Client: The target is the prevent-host-death protein from Bacteroidota.

Target sequence: MNLQYITDAKGHKSAVQLPLKDWEQIQKDLSELERLRNKKLFMTELAEAVEEMKLIKEGKKQARNAEDFLNEL

Starting minibinder: DEIRRVVEFAYSEEGIKELERIRDLAVEVVLNKSEKAREELLEKARELKGSPYAEVIARGVFRAGYRRALALQ

Predicted structure:
Amino acid sequence: MNLQYITDAKGHKSAVQLPLKDWEQIQKDLSELERLRNKKLFMTELAEAVEEMKLIKEGKKQARNAEDFLNEL
Amino acid sequence: DEIRRVVEFAYSEEGIKELERIRDLAVEVVLNKSEKAREELLEKARELKGSPYAEVIARGVFRAGYRRALALQ
Repeated sequence: MNLQYITDAKGHKSAVQLPLKDWEQIQKDLSELERLRNKKLFMTELAEAVEEMKLIKEGKKQARNAEDFLNEL
Repeated sequence: DEIRRVVEFAYSEEGIKELERIRDLAVEVVLNKSEKAREELLEKARELKGSPYAEVIARGVFRAGYRRALALQ
């Protein structure tokens, strides 16, 4: 990706110009990263819930009603 | 085995879609204070009443949505 830089009065790079196509690809890549993070969080919480379920079956933890949990929010 | 059945559904294509809906509803409740999303979540929680293993899974997926909503703020 080729960038054109915009320099401030002190000679420091302060901005870039890039083709619209490249900006659109960056936005697409950021959206994909966010999707993957959301999926990872989802799968992690699901796996933790499965482990909690085993503890409840073994009598080591008490199940909590889902409706009561939601009403606390 | 009830645990096995619940886990098999949760990781199935159909189960994942249902659980992703719960996650997305949780995001809507937290970010947008959506009464419609809250009412749908409460209806789902009532359908799970008496199914403690399914309730644990739903709660874990709700936590994923809650944590995602916090990251978006």

Consultant: All structures and outcomes discussed here are a structural model's predictions, plausible but not confirmed by measurement.

Client: How does L19N, in the binder's second helix, fare?

Consultant: It ranks about level with the start, which remains the incumbent. Leucine rests against target F42, and the polar asparagine still reaches that ring, suggesting that this contact does not require a hydrophobic side chain.

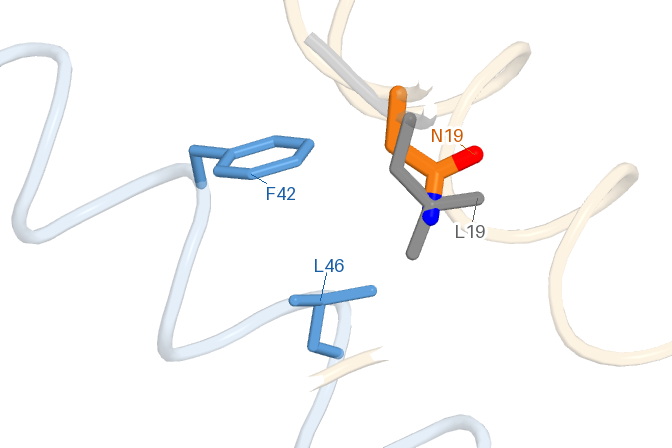
Binder mutation L19N near target F42 and L46, with the old side chain gray, the new one orange and target residues blue. Dashes in these pictures mark polar contacts in a single prediction; only those that persist from model to model count as bonds in the text.

Client: What about I57L, in helix 4?

Consultant: This candidate ranks better and becomes the incumbent. Isoleucine touches target L46, A49 and V50, whereas leucine meets target M53. Binder R68 also gains a hydrogen bond to target N38. Moving the branch away from the backbone may suit the helix while keeping the contact hydrophobic.

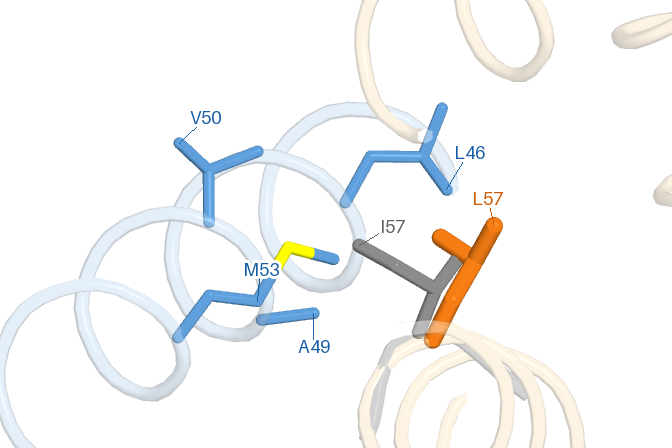
I57L with target L46, A49, V50 and M53.

Client: And R46Y+Y53H, in helices 3 and 4?

Consultant: The pair is predicted to be severely damaging. In the incumbent, R46 forms a salt bridge with target E67, and Y53 lies against target M53, I56 and K57. The variant cannot be placed reliably, so its contacts are unknown. Losing the charge or shrinking the ring could each be responsible.

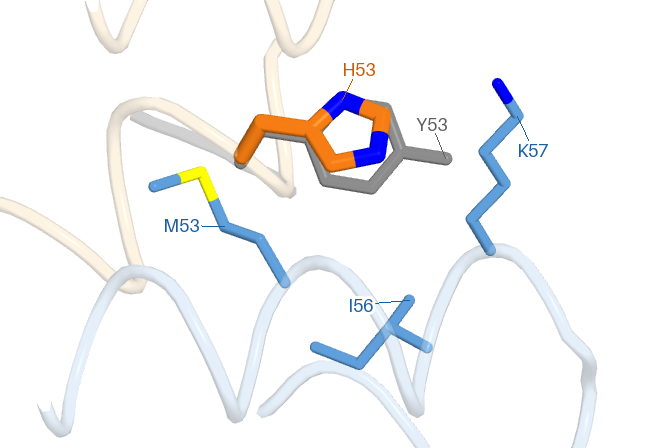
Y53H with target M53, I56 and K57.

Client: What does A45I do in helix 3?

Consultant: It is predicted to be tolerated, without displacing the incumbent. Isoleucine keeps alanine's contacts with target A66 and E67 and adds target L70, but binder R68 loses its hydrogen bond. There seems to be room for bulk, with no net reward.

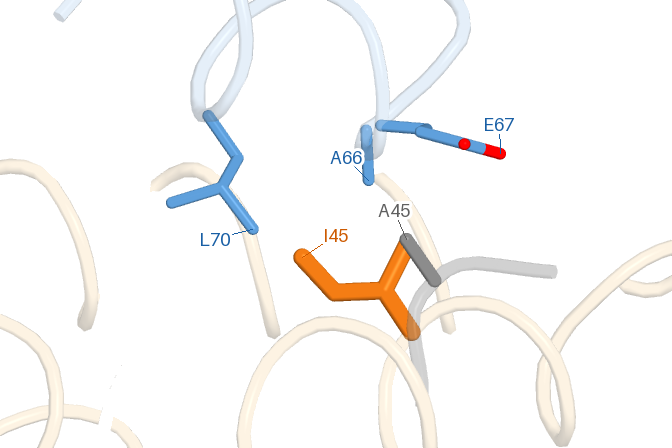
A45I with target A66, E67 and L70.

Client: How about R63F+Y66M, both in helix 4?

Consultant: That candidate ranks far worse. Binder R63 pairs with target E45, while binder Y66 only grazes target L73. Phenylalanine cannot replace the salt bridge, a plausible cost, but the new arrangement is too uncertain to interpret and neither mutation is isolated.

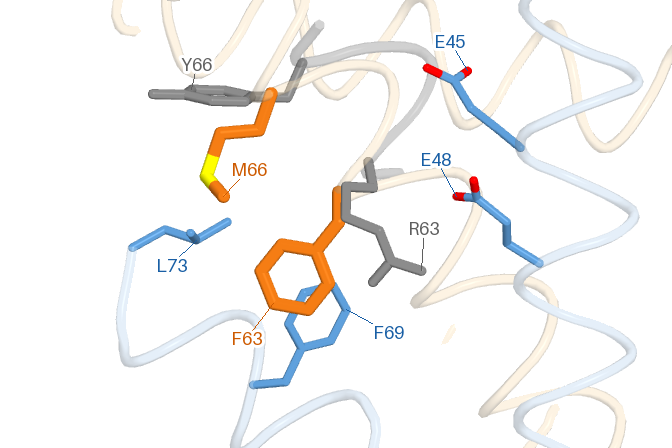
R63F+Y66M with target E45, E48, F69 and L73.

Client: What happens with I3L+Y11A+R23Y+Y66I?

Consultant: It underperforms badly in silico. In helix 1, L3 retains target M53 and K57, but A11 gives up tyrosine's contacts with target M43 and L46. Binder Y23 keeps target F42 without arginine's hydrogen bond to target N38, and binder I66 meets target F69 and L73. Uncovering the hydrophobic patch beneath Y11 may contribute.

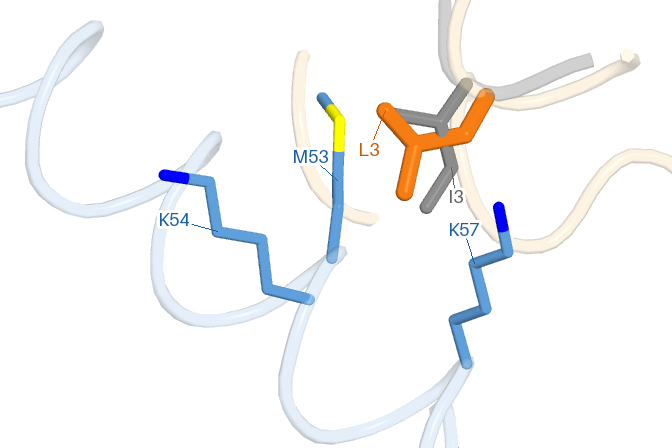
I3L with target M53, K54 and K57.

Client: And I3L+I22A?

Consultant: This pair is predicted to stabilize the complex and is carried forward. Leucine touches target M53 and K57 as isoleucine does, and position 22, in helix 2, has no persistent target contact either way. Elsewhere, binder I16 shifts from target F42 to M43, and binder R63 gains target F69. The contacts do not clearly explain the gain.

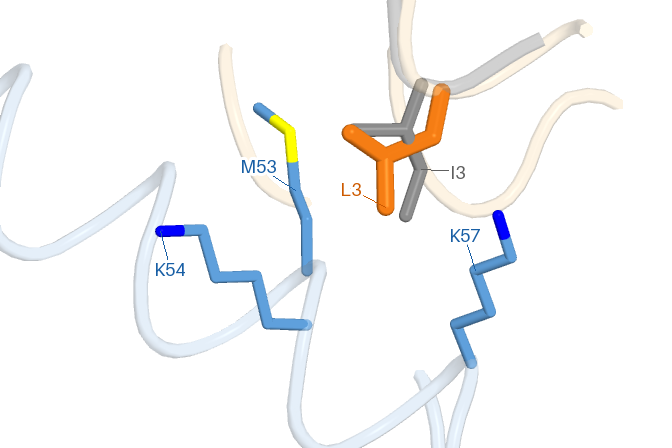
I3L beside target M53, K54 and K57.

Client: What does E55N change in helix 4?

Consultant: The ranking hardly moves, so the incumbent stays. Both residues hydrogen-bond to the backbone of target A66, which apparently needs no negative charge. Nearby, binder R59 loses its salt bridge to target E52.

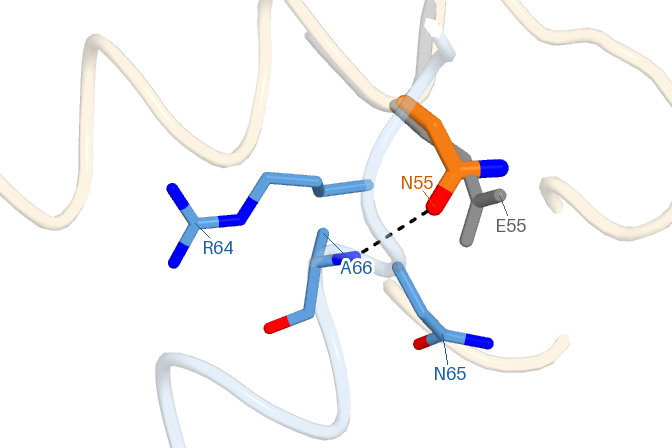
E55N with target R64, N65 and A66.

Client: Suppose it comes as part of A26T+P52I+E55N+R67H?

Consultant: That combination outperforms the incumbent in silico and replaces it. Binder T26 now brushes target L73, and I52 adds a light touch on target I56 to proline's on target A63. Binder N55 keeps the backbone bond. H67 trades arginine's salt bridges with target E45 and E48 for a hydrogen bond to E45. E55N alone is neutral, so the others probably contribute, though none can be singled out.

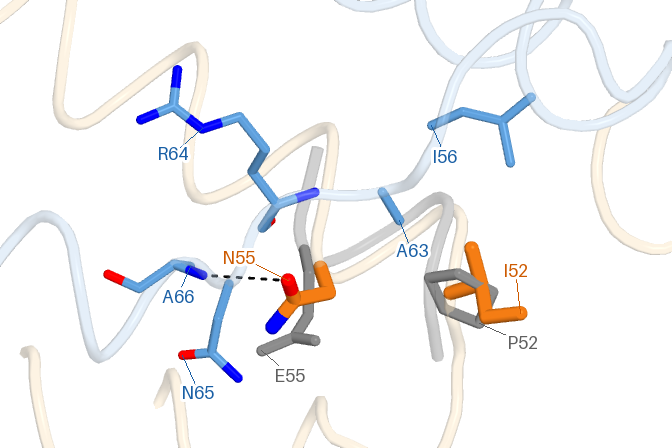
E55N+P52I with target I56, A63, R64, N65 and A66.

Client: How does A22W+Y53D+N55L+A64M compare?

Consultant: It is expected to reduce affinity and is dropped. Binder W22 stays off the target, D53 adds a salt bridge to target K57, and M64 extends to target L46. However, L55 loses the hydrogen bond to target A66. That loss, the missing aromatic ring at 53 or crowding at 64 may outweigh the additions.

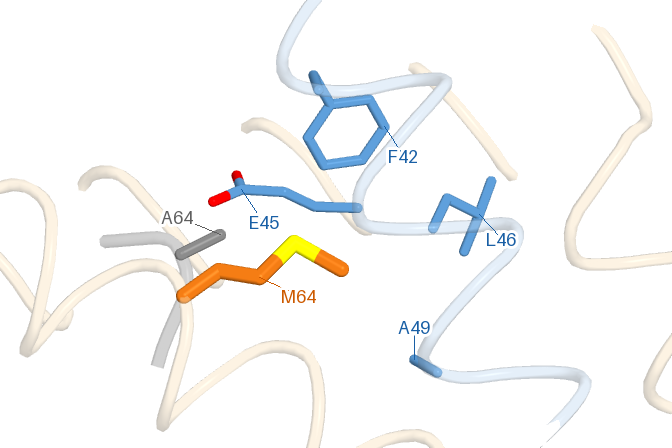
A64M with target F42, E45, L46 and A49.

Client: What about the helix 4 neighbours, R63F+A64R?

Consultant: They are predicted to destabilize the complex greatly. Binder F63 keeps target F69 but forfeits salt bridges to target E45 and E48. Binder R64 picks up E48 while losing alanine's contact with target F42, and binder H67 and R68 lose their hydrogen bonds. Moving the positive charge along by one residue seems a poor substitute.

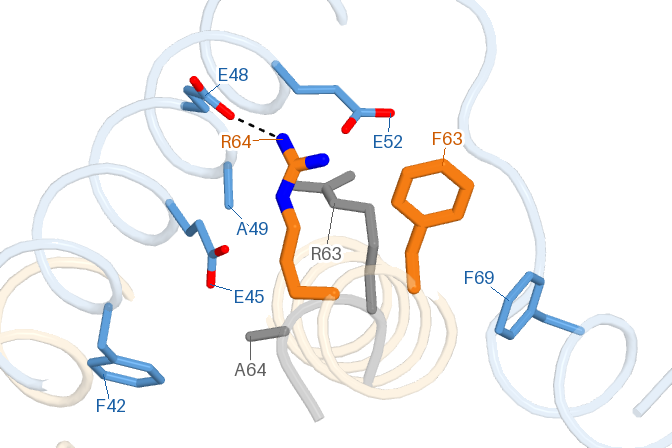
R63F+A64R with target F42, E45, E48, A49, E52 and F69.

Client: And N55D+L57M+R63M+R68H?

Consultant: This candidate ranks worse. Binder D55 preserves the bond to target A66, and M57 touches target A49 as well as M53. Binder M63 retains target F69 without the salt bridges, and H68 touches target N38 without hydrogen-bonding to it. Those missing polar interactions are a likely cost.

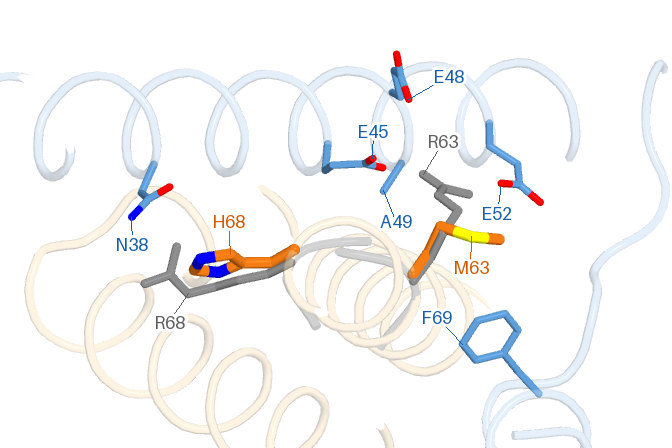
R63M+R68H with target N38, E45, E48, A49, E52 and F69.

Client: What comes of L3F+L41F, in helices 1 and 3?

Consultant: A large reduction in affinity is expected. Binder F3 adds target K54 to leucine's contacts, while F41 switches from target L70 to F69. Binder R38 and N55 lose backbone hydrogen bonds to target L73 and A66, respectively. The larger rings may push the target's C-terminal segment out of position.

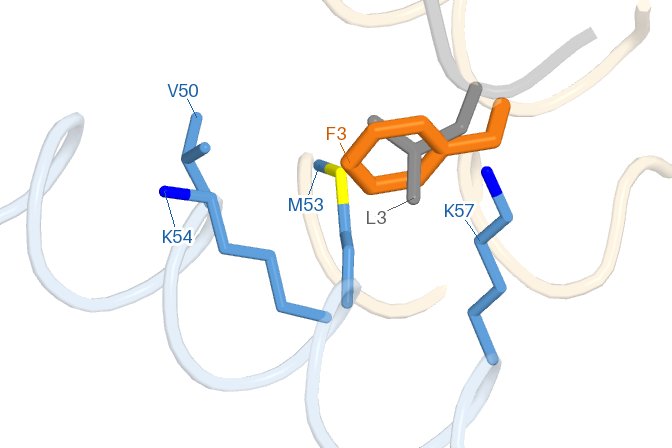
L3F with target V50, M53, K54 and K57.

Client: How does A64Q do alone?

Consultant: It underperforms in silico. Glutamine meets target F42 and E45 just as alanine does, but surrounding contacts shift: binder R23 leaves F42 as I16 returns to it, and binder Y11 loses target V50. A small residue here probably lets the helices sit together more comfortably.

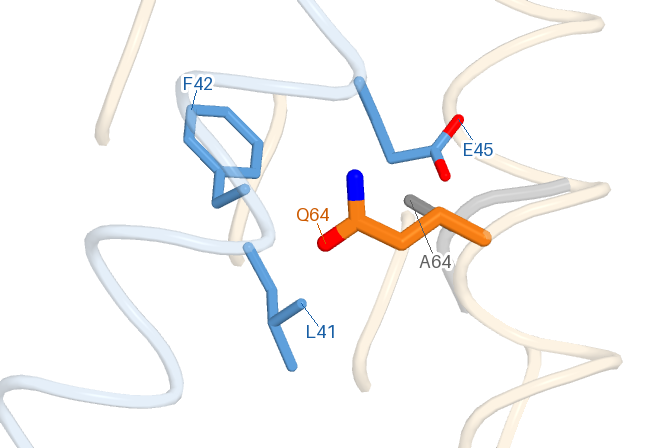
A64Q with target L41, F42 and E45.

Client: What about R59L, in helix 4?

Consultant: It is predicted to be tolerated, leaving the incumbent in place. Leucine keeps arginine's contacts with target R64, A66 and F69 and removes a positive charge close to that target arginine. Any relief from repulsion brings no clear gain.

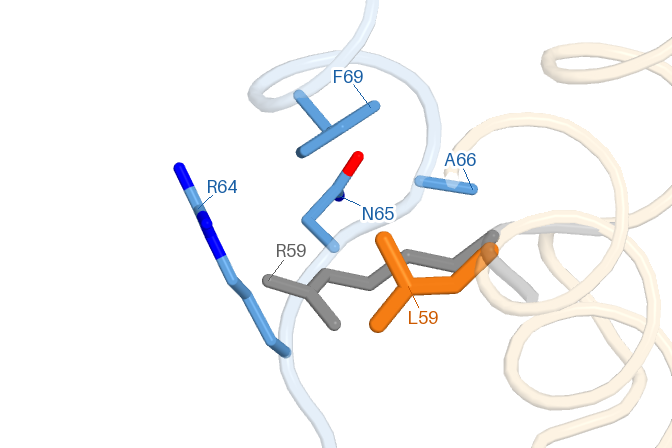
R59L with target R64, N65, A66 and F69.

Client: And R59Y?

Consultant: It too ranks about the same and is not kept. Tyrosine covers the same target residues. Arginine's stem, leucine and an aromatic ring all offer nonpolar surface, which may be all this position needs.

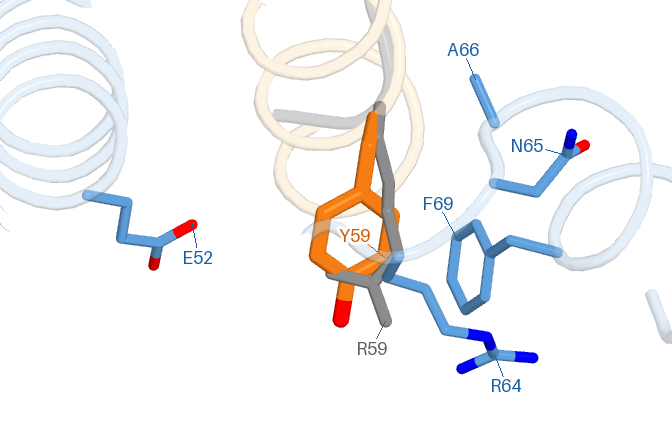
R59Y with target E52, R64, N65, A66 and F69.

Client: How does R23L+R38Y+A45D+A58P fare?

Consultant: It ranks far worse, and its placement is unreliable. In the incumbent, R23 touches target F42, R38 bonds to the backbone of target L70 and L73, A45 meets target E67, and A58 skims target A66. Aspartate could repel E67, proline could distort helix 4, and tyrosine may not reproduce the backbone bonds, but these remain guesses.

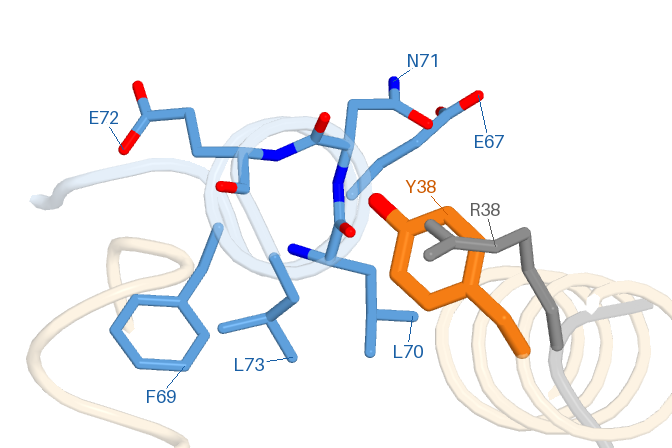
R38Y, overlaid on the incumbent's pose, with target E67, F69, L70, N71, E72 and L73.

Client: What does F62D do in helix 4?

Consultant: It is predicted to be highly damaging. Phenylalanine nestles among target A66, F69 and L70, whereas aspartate keeps only F69. Binder H67 also loses its bond to target E45. A short, charged side chain probably leaves this hydrophobic patch unfilled and is costly to bury.

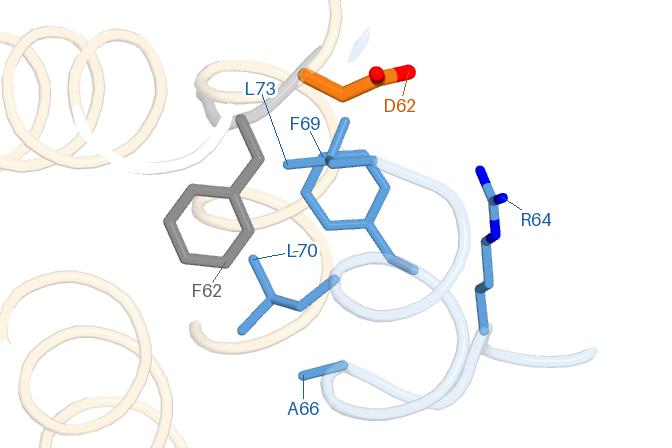
F62D with target R64, A66, F69, L70 and L73.

Client: Which design comes out best overall?

Consultant: The incumbent carrying I3L+I22A+A26T+P52I+E55N+I57L+R67H, which ranks far better than the start and has a confidently predicted interface.

Final sequence: DELRRVVEFAYSEEGIKELERARDLTVEVVLNKSEKAREELLEKARELKGSIYANVLARGVFRAGYHRALALQ

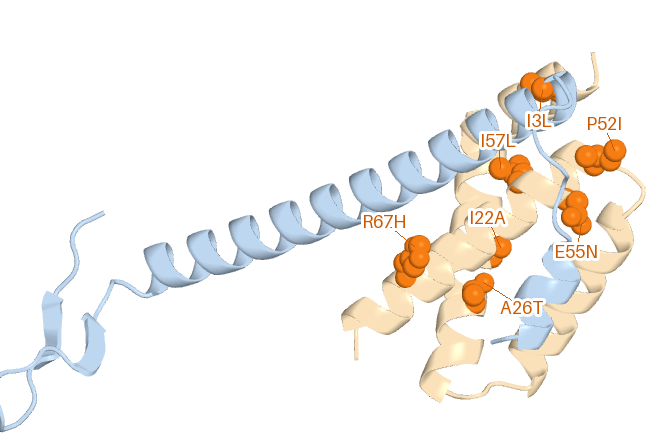
The final complex, with the target pale blue, the binder pale orange and side chains that differ from the start as orange spheres.

Client: So what does this target want from a binder?

Consultant: The predictions favor hydrophobic cover over two regions. Binder L3, Y11, Y53, V56 and L57 line the target helix from M43 to K57, with leucine preferred to isoleucine at binder position 57. Binder L41, L42 and F62 cover the patch around target F69 and L70, with the clearest evidence for a large nonpolar residue at 62.

Around these, they favor polar partners: binder R63 for target E45 and E48, binder R46 for target E67, and hydrogen-bonding residues at binder positions 38, 55, 67 and 68. Every candidate replacing R63 ranks worse, although the case for these partners rests mostly on combined mutations. Binder positions 19 and 59 appear permissive, and 45 accepts isoleucine.

Finally, they favor keeping binder position 64 small, and avoiding aspartate at 62, paired phenylalanines at 3 and 41, and combinations that give up several polar interactions at once.